# Substitutions in a nanobody against a thaumarchaeote serine–tRNA ligase

The target is serine–tRNA ligase from a Marine Group I thaumarchaeote.

Target sequence, possibly a single domain: MKNRQRKNLRRQGAIERIEPTIEKYEKILPAEKELLKLMRKEKDLPPNNIPMMEKKIKQFEKKLERAKNTLENTKANLNG

Starting nanobody, numbered sequentially rather than by an antibody scheme: QVQLQESGGGLVQPGGSLRLSCAASGSGYTIKEMGWYRQDPGKGRELVALINAFGFPDYAGSVKGRFTISRDNAKNTVYLEMSSLKPEDTAVYYCNAFAKDSSGVTTVFWGQGTQVTVSS

A model of the two together, with the target as the first chain:
Amino acid sequence: MKNRQRKNLRRQGAIERIEPTIEKYEKILPAEKELLKLMRKEKDLPPNNIPMMEKKIKQFEKKLERAKNTLENTKANLNG
Amino acid sequence: QVQLQESGGGLVQPGGSLRLSCAASGSGYTIKEMGWYRQDPGKGRELVALINAFGFPDYAGSVKGRFTISRDNAKNTVYLEMSSLKPEDTAVYYCNAFAKDSSGVTTVFWGQGTQVTVSS
Repeated sequence: MKNRQRKNLRRQGAIERIEPTIEKYEKILPAEKELLKLMRKEKDLPPNNIPMMEKKIKQFEKKLERAKNTLENTKANLNG
Repeated sequence: QVQLQESGGGLVQPGGSLRLSCAASGSGYTIKEMGWYRQDPGKGRELVALINAFGFPDYAGSVKGRFTISRDNAKNTVYLEMSSLKPEDTAVYYCNAFAKDSSGVTTVFWGQGTQVTVSS
């Protein structure tokens, strides 16, 4: 079936674009969380560093969640 | 030991522009987050901008839209491009860096500061 083959090629292309983004954010998040822990202990930093880092981490978490959901939906449609 | 050297400060009129640079040096360290801070005499330090090792920036509200932080990881150098400068931006500007040593311990290092004066 030519139509199913075309849909699967498009879905595989989308997967190949999304997976590197997920891998990137999965490295960023633990690194940023580790730095936040160090910033909380550091006396020489101004107190507004903490809210800024917390907001940044939440934004990355949302981006990662959206990317994972899109990937799961795309993979679920590969054989459908 | 990481050493940080700021440059690019000076005297500028309101509405003007400056570009600050901060080069990090020291063997055996991996530079993580870098940032710019500023301090008025007799006041505490204020966060201006941060940039992580992946190039993601963030800004204090007072400078957002006017200042741009960037970095060159090959040179371990962070930049602050300041535009639409106001007298309120007058301060000593410090860079810092969080740097991880060969034992996996991360600490913060500071530069000596560069003066920025915005005055008619």

Every structure and binding change here is a computed prediction, not a measurement.

## F56→L + T106→A

Adding F56→L + T106→A to the binder should make binding weaker. In the starting design, F56 in CDR2 lies against target K24, I28 and F60, while T106 in CDR3 touches target L38. Both replacements are smaller and may leave those surfaces less covered, though the variant has no reliable pose to confirm it. The starting design remains the current lead.

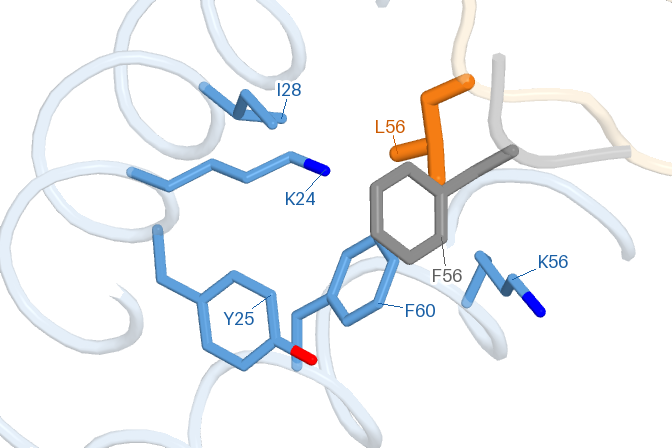
F56→L beside target K24, I28 and F60, with the old side chain gray, the new one orange and target residues blue. In every panel, a dashed line is a polar contact in that particular model; the text counts only contacts that most of the models share.

## N52→R + F54→Y + F56→M + Y59→N

In the N52→R + F54→Y + F56→M + Y59→N variant, predicted recognition of the target is poorer than in the current lead. All four sit in CDR2, where N52 hydrogen-bonds to target E32, and F54 and F56 share target I28. Arginine could in principle pair with that glutamate, but no dependable complex emerges, and the four effects cannot be separated.

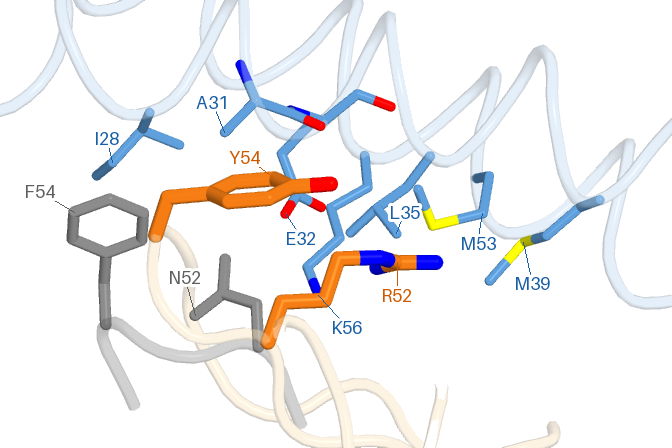
F54→Y and N52→R laid onto the earlier pose, near target I28, A31 and E32.

## N52→R + D58→M

With N52→R + D58→M, modelled binding suffers badly. Binder D58 originally rests on target M52, a reasonable neighbor for another methionine, yet the variant cannot be placed with confidence. Arginine may be too long for the space N52 occupies beside target E32, despite its complementary charge.

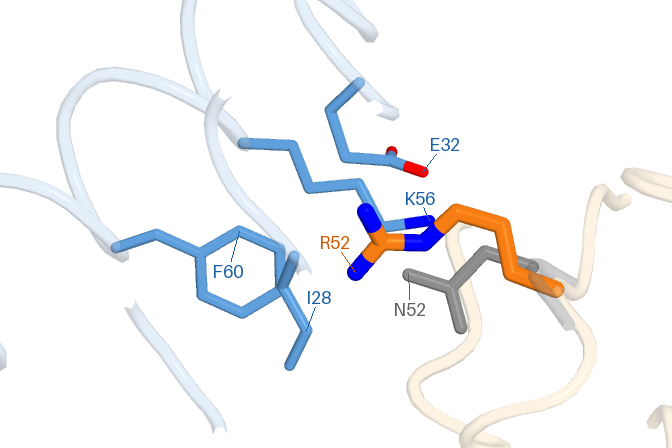
N52→R laid onto the earlier pose, among target I28, E32, K56 and F60.

## N52→I + F54→H + D58→E + N96→V

The N52→I + F54→H + D58→E + N96→V variant shows much poorer predicted binding. Isoleucine cannot reproduce the side-chain hydrogen bond to target E32, and histidine offers target I28 a more polar ring. Binder N96 only grazes target L45 to begin with. The new pose is uncertain, so any cause is a guess.

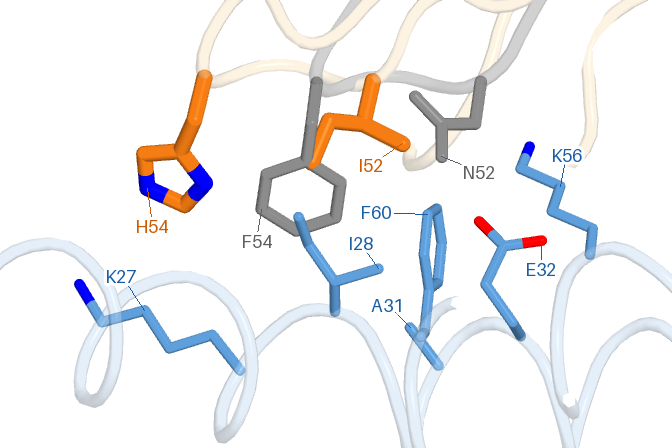
N52→I and F54→H near target K27, I28 and E32.

## K32→V + N52→L + F98→Y + T106→S

Adding K32→V + N52→L + F98→Y + T106→S should make binding far weaker. Binder K32 has no stable partner, but F98 in CDR3 sits against target L35, M39 and L45. Bringing a hydroxyl to that greasy patch while removing the amide of binder N52 could be costly, although there is no trustworthy pose to check.

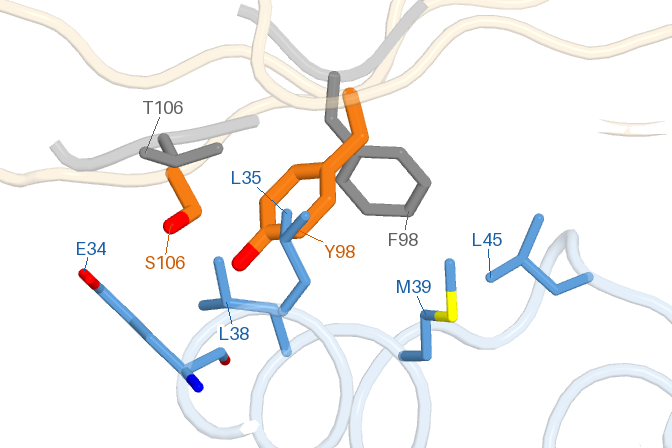
F98→Y and T106→S laid onto the earlier pose, beside target L35, L38, M39 and L45.

## L50→S + F54→Y

In the L50→S + F54→Y variant, computed recognition is about equal to that of the current lead. Binder position 50 gives up its packing against target M52 and just brushes target K56. Y54 keeps the contact with target I28 but not K27. Elsewhere, a backbone hydrogen bond from binder L47 to target N48 may offset some lost packing. Neither substitution is kept.

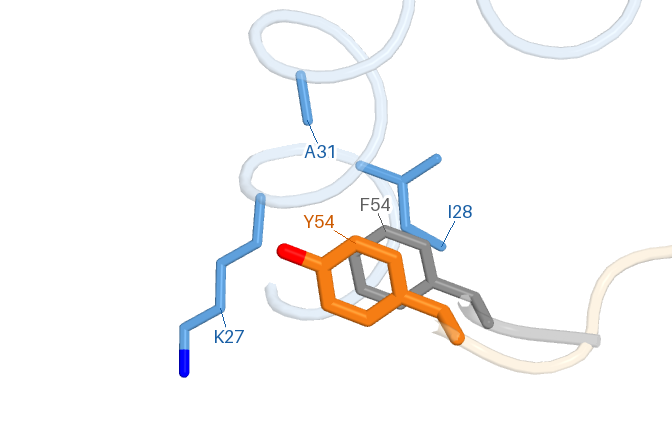
F54→Y beside target K27, I28 and A31.

## Y59→V + F98→Y

With Y59→V + F98→Y, predicted binding drops sharply. Binder Y59 makes only glancing contact with target M52, so suspicion falls on the new hydroxyl at position 98, which may be buried without a partner. The variant has no convincing pose, however, and valine could also disturb CDR2.

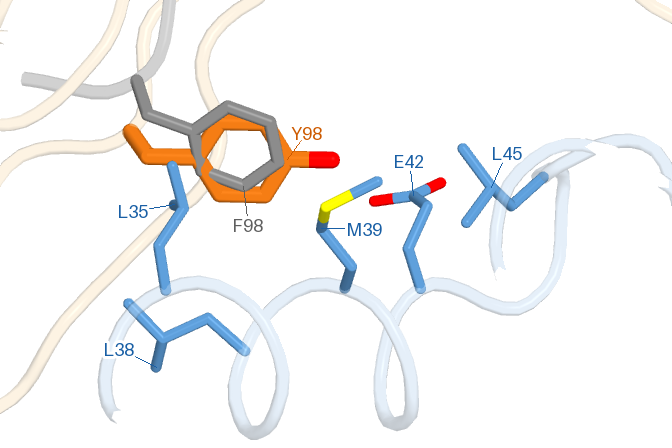
F98→Y among target L35, M39, E42 and L45.

## E33→W + Y59→I

The E33→W + Y59→I variant shows essentially unchanged binding in the prediction. Binder E33 in CDR1 sits near the like-charged target E32. Tryptophan removes that repulsion and spreads over target A31, E34, L35 and L38, while I59 stays marginal.

The pose also shifts. Binder K32 gains a salt bridge to target E34, but F54 leaves target I28 and D58 now approaches target E32. The gains and losses appear to cancel, and the variant is not carried forward.

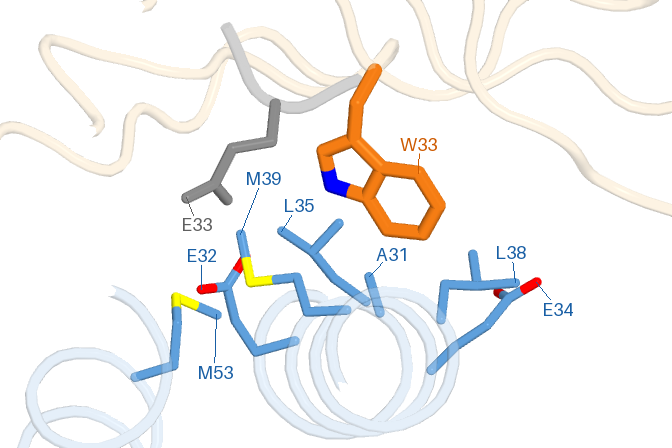
E33→W near target A31, E32, E34, L35 and L38.

## N52→I + F56→M + D58→P + F98→S

Adding N52→I + F56→M + D58→P + F98→S should weaken binding greatly. Two aromatic rings disappear, and serine is a poor match for target L35, M39 and L45. Proline may also strain the CDR2 backbone. No credible pose is available to distinguish these possibilities.

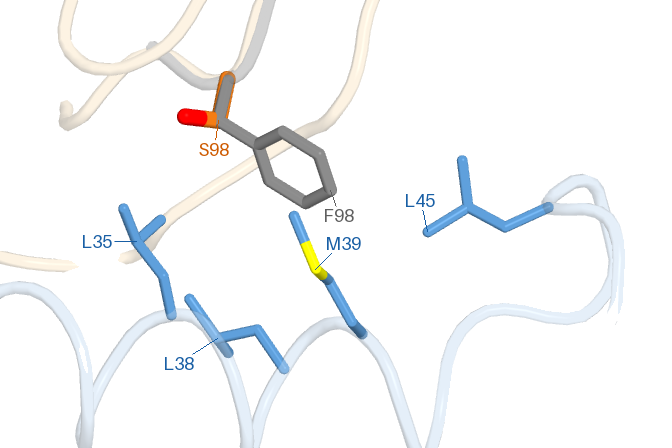
F98→S laid onto the earlier pose, facing target L35, L38, M39 and L45.

## L50→G + F54→I + F56→W + F98→I

In the L50→G + F54→I + F56→W + F98→I variant, modelled recognition is far poorer than in the current lead. Glycine removes a side chain that touches target M52, and the other substitutions reshape three aromatic contacts. The binder has no well-defined placement, which suggests that hydrophobicity without the matching shape is not enough.

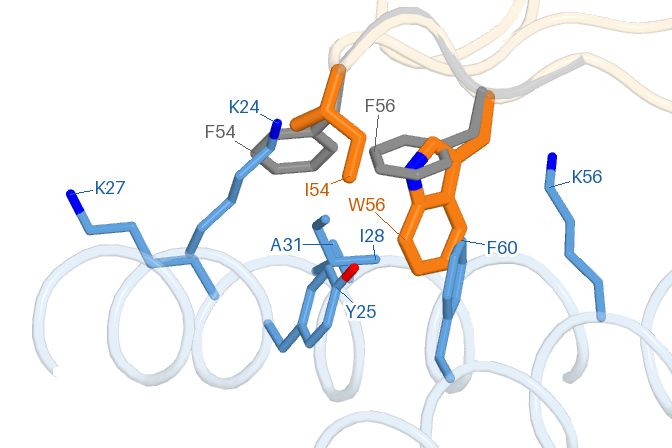
F56→W and F54→I laid onto the earlier pose, near target K24, K27, I28 and F60.

## F56→Y + T106→F

With F56→Y + T106→F, predicted binding improves. Binder Y56 retains target K24, I28 and F60, adds target Y25 and makes a backbone hydrogen bond to target K56. Where threonine reaches only target L38, F106 also covers E34 and L35. The larger side chains plausibly bury more helix surface, outweighing some packing lost elsewhere, though neither is tested alone. This variant becomes the current lead.

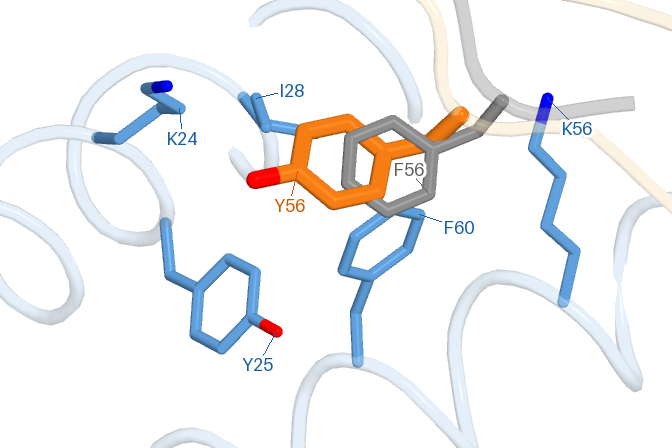
F56→Y against target K24, Y25, I28, K56 and F60.

## E33→D + D58→S

The E33→D + D58→S variant shows better computed binding. Binder D33 still touches target L35 and remains near target E32, but lacks the salt bridge E33 makes to target K56 in the current lead. S58 only skims target M52 and K56. These local contacts do not explain the gain, though binder R45 now meets target P46 and F106 reaches target E42. Both substitutions are carried forward.

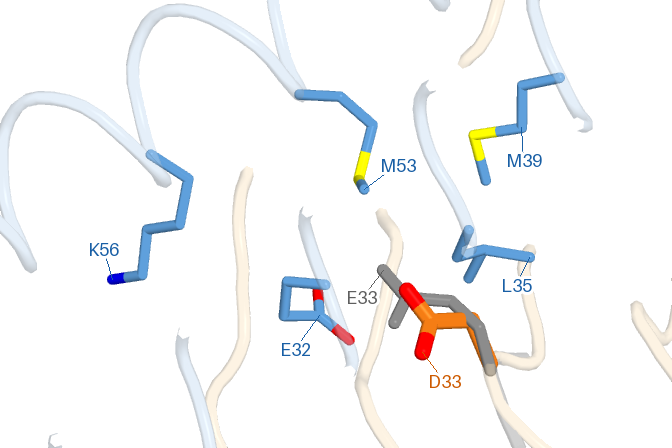
E33→D near target E32, L35 and K56.

## D33→S + F54→Y

Adding D33→S + F54→Y should make binding much weaker. Binder S33 hardly reaches target L35 and M39, and F106 loses target E42, while Y54 keeps target I28 and adds K24. Since F54→Y is tolerated alongside L50→S, serine at 33 is the likelier culprit, perhaps through lost packing. The backgrounds differ, so that remains an inference.

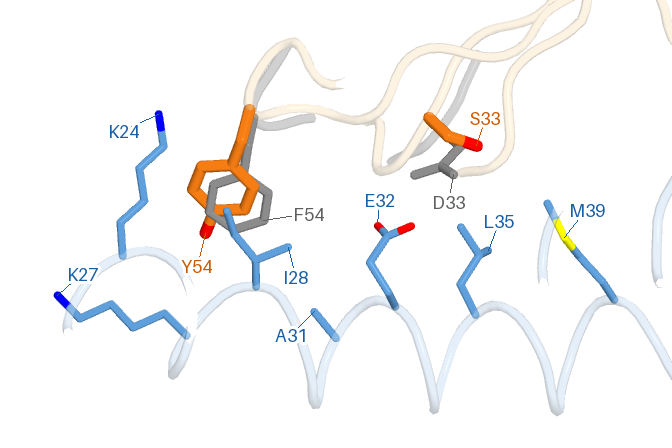
D33→S and F54→Y with target K24, I28, E32, L35 and M39.

## K32→Q + A53→S + Y56→F + V105→T

In the K32→Q + A53→S + Y56→F + V105→T variant, predicted recognition is improved over the current lead. Unlike the unengaged lysine, binder Q32 hydrogen-bonds to target E32 and the backbone of A31, and lies against target L35. S53 brushes target I28, and T105 has no steady partner.

The restored F56 now contacts target K56, Q59, F60 and K63, while binder F54 takes over target K24 and Y25. CDR3 contacts with target E42 are lost. The new hydrogen bonds and rearranged rings could both contribute, and all four substitutions enter the current lead.

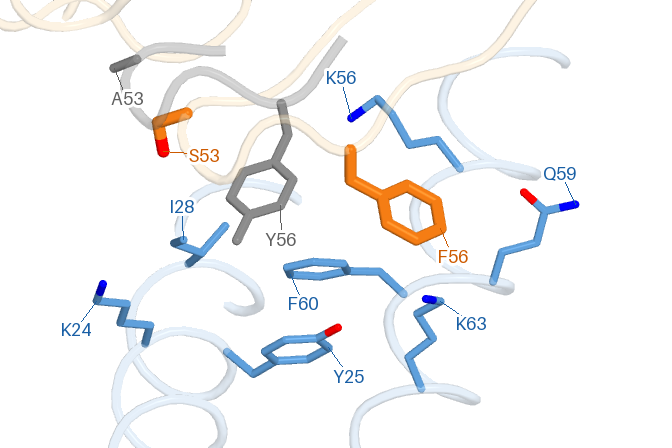
Y56→F and A53→S near target I28, K56, Q59, F60 and K63.

## L50→Y + Y59→W + K100→Y + F106→L

With L50→Y + Y59→W + K100→Y + F106→L, binding is expected to suffer heavily. Binder K100 in CDR3 forms a salt bridge with target E34 that tyrosine cannot replace. Leucine at 106 offers less surface to target L35 and L38, and tyrosine at 50 may crowd target M53 and K56. The pose is too uncertain to assign blame.

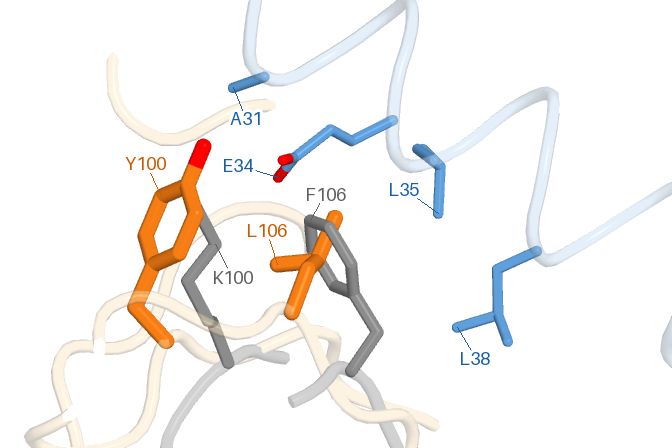
F106→L and K100→Y beside target A31, E34, L35 and L38.

## F54→D + K100→L

The F54→D + K100→L variant shows far poorer modelled binding. In the current lead, F54 nestles among target K24, Y25, I28 and F60. Aspartate would put a charge on this largely nonpolar surface, while leucine removes the charge paired with target E34. Either could account for the lack of a reliable complex.

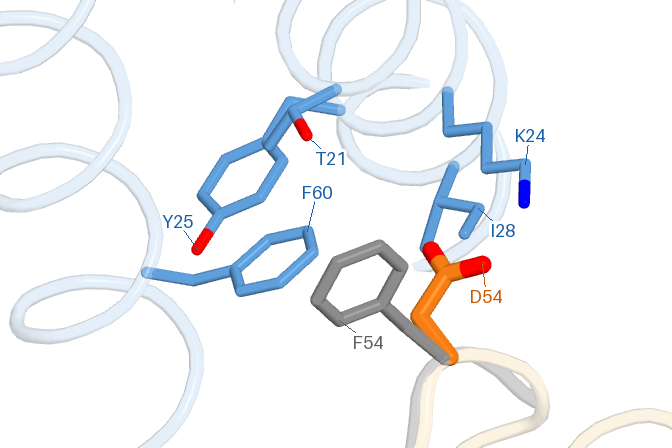
F54→D laid onto the earlier pose, among target T21, K24, Y25, I28 and F60.

## F98→L + K100→N

Adding F98→L + K100→N should leave binding far weaker. Leucine is hydrophobic but may cover target L35, M39 and L45 less fully than a ring, and neutral asparagine cannot form a salt bridge with target E34. The new contacts cannot be assigned with confidence.

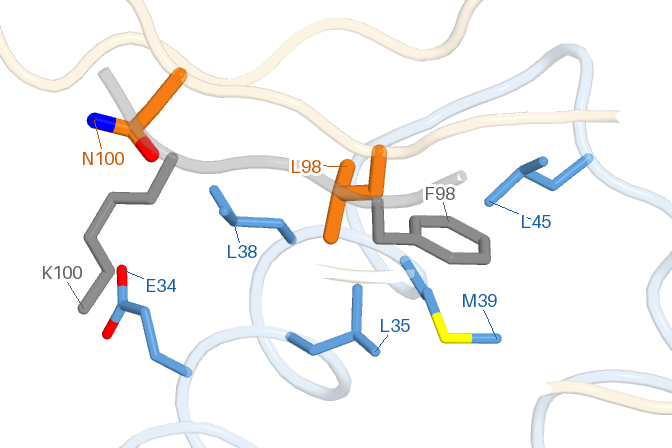
F98→L and K100→N near target E34, L35, M39 and L45.

## S58→Y + F98→I

In the S58→Y + F98→I variant, computed recognition falls far below that of the current lead. There, binder S58 hydrogen-bonds to the backbone of target M52. The variant docks differently, with Y58 against target E34 and I98 against target I28 and F60. Added bulk at 58, the missing ring at 98, or both may disfavor the original arrangement.

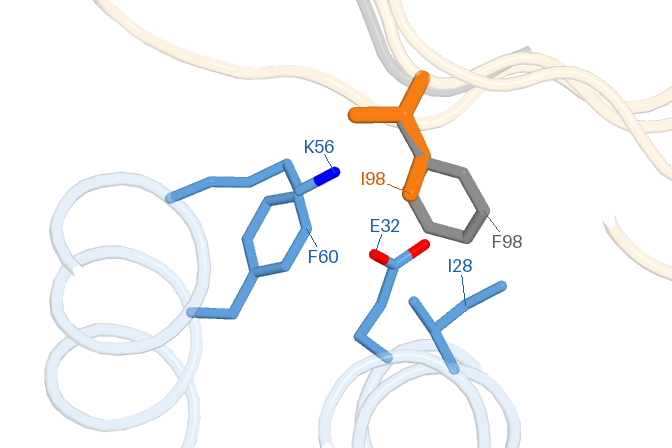
F98→I with the old binder laid onto the new pose, near target I28, E32, K56 and F60.

## The final design and what this target favors

The best design comes from the K32→Q + A53→S + Y56→F + V105→T variant and is predicted to bind far better than the start, with moderate confidence in its interface. Its net substitutions are K32→Q + E33→D + A53→S + D58→S + V105→T + T106→F.

Final sequence: QVQLQESGGGLVQPGGSLRLSCAASGSGYTIQDMGWYRQDPGKGRELVALINSFGFPSYAGSVKGRFTISRDNAKNTVYLEMSSLKPEDTAVYYCNAFAKDSSGTFTVFWGQGTQVTVSS

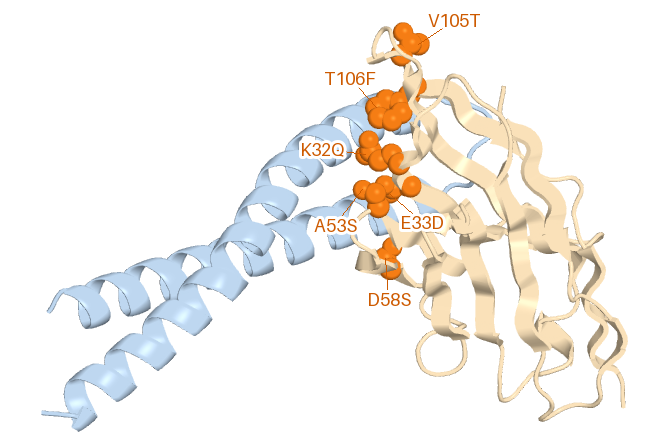
The final complex, with the target pale blue, the binder pale orange and side chains that differ from the start as orange spheres.

The predictions favor aromatic rings on two patches of the target's helices. Binder F54 and F56 cover the area around target Y25, I28 and F60, with tyrosine also acceptable at 56. Binder F98 and F106 cover target L35, L38 and M39 and the loop residue L45. Alongside them, framework Y37 and L47 hold target P46, N48, N49 and M52.

Around those rings, the favored binder residues are mostly polar: Q32 for hydrogen bonds to target A31 and E32, D33 for a salt bridge to target K56 in the final pose, K100 for another to target E34, and a small S58 by the backbone of target M52.

The predictions argue against replacing binder N52, F98 or K100, since every variant that does so fares worse, even with conservative choices at 98. Serine at 33 and aspartate at 54 also look risky. Each of these substitutions comes with others, so the repeated patterns are stronger guidance than any single variant.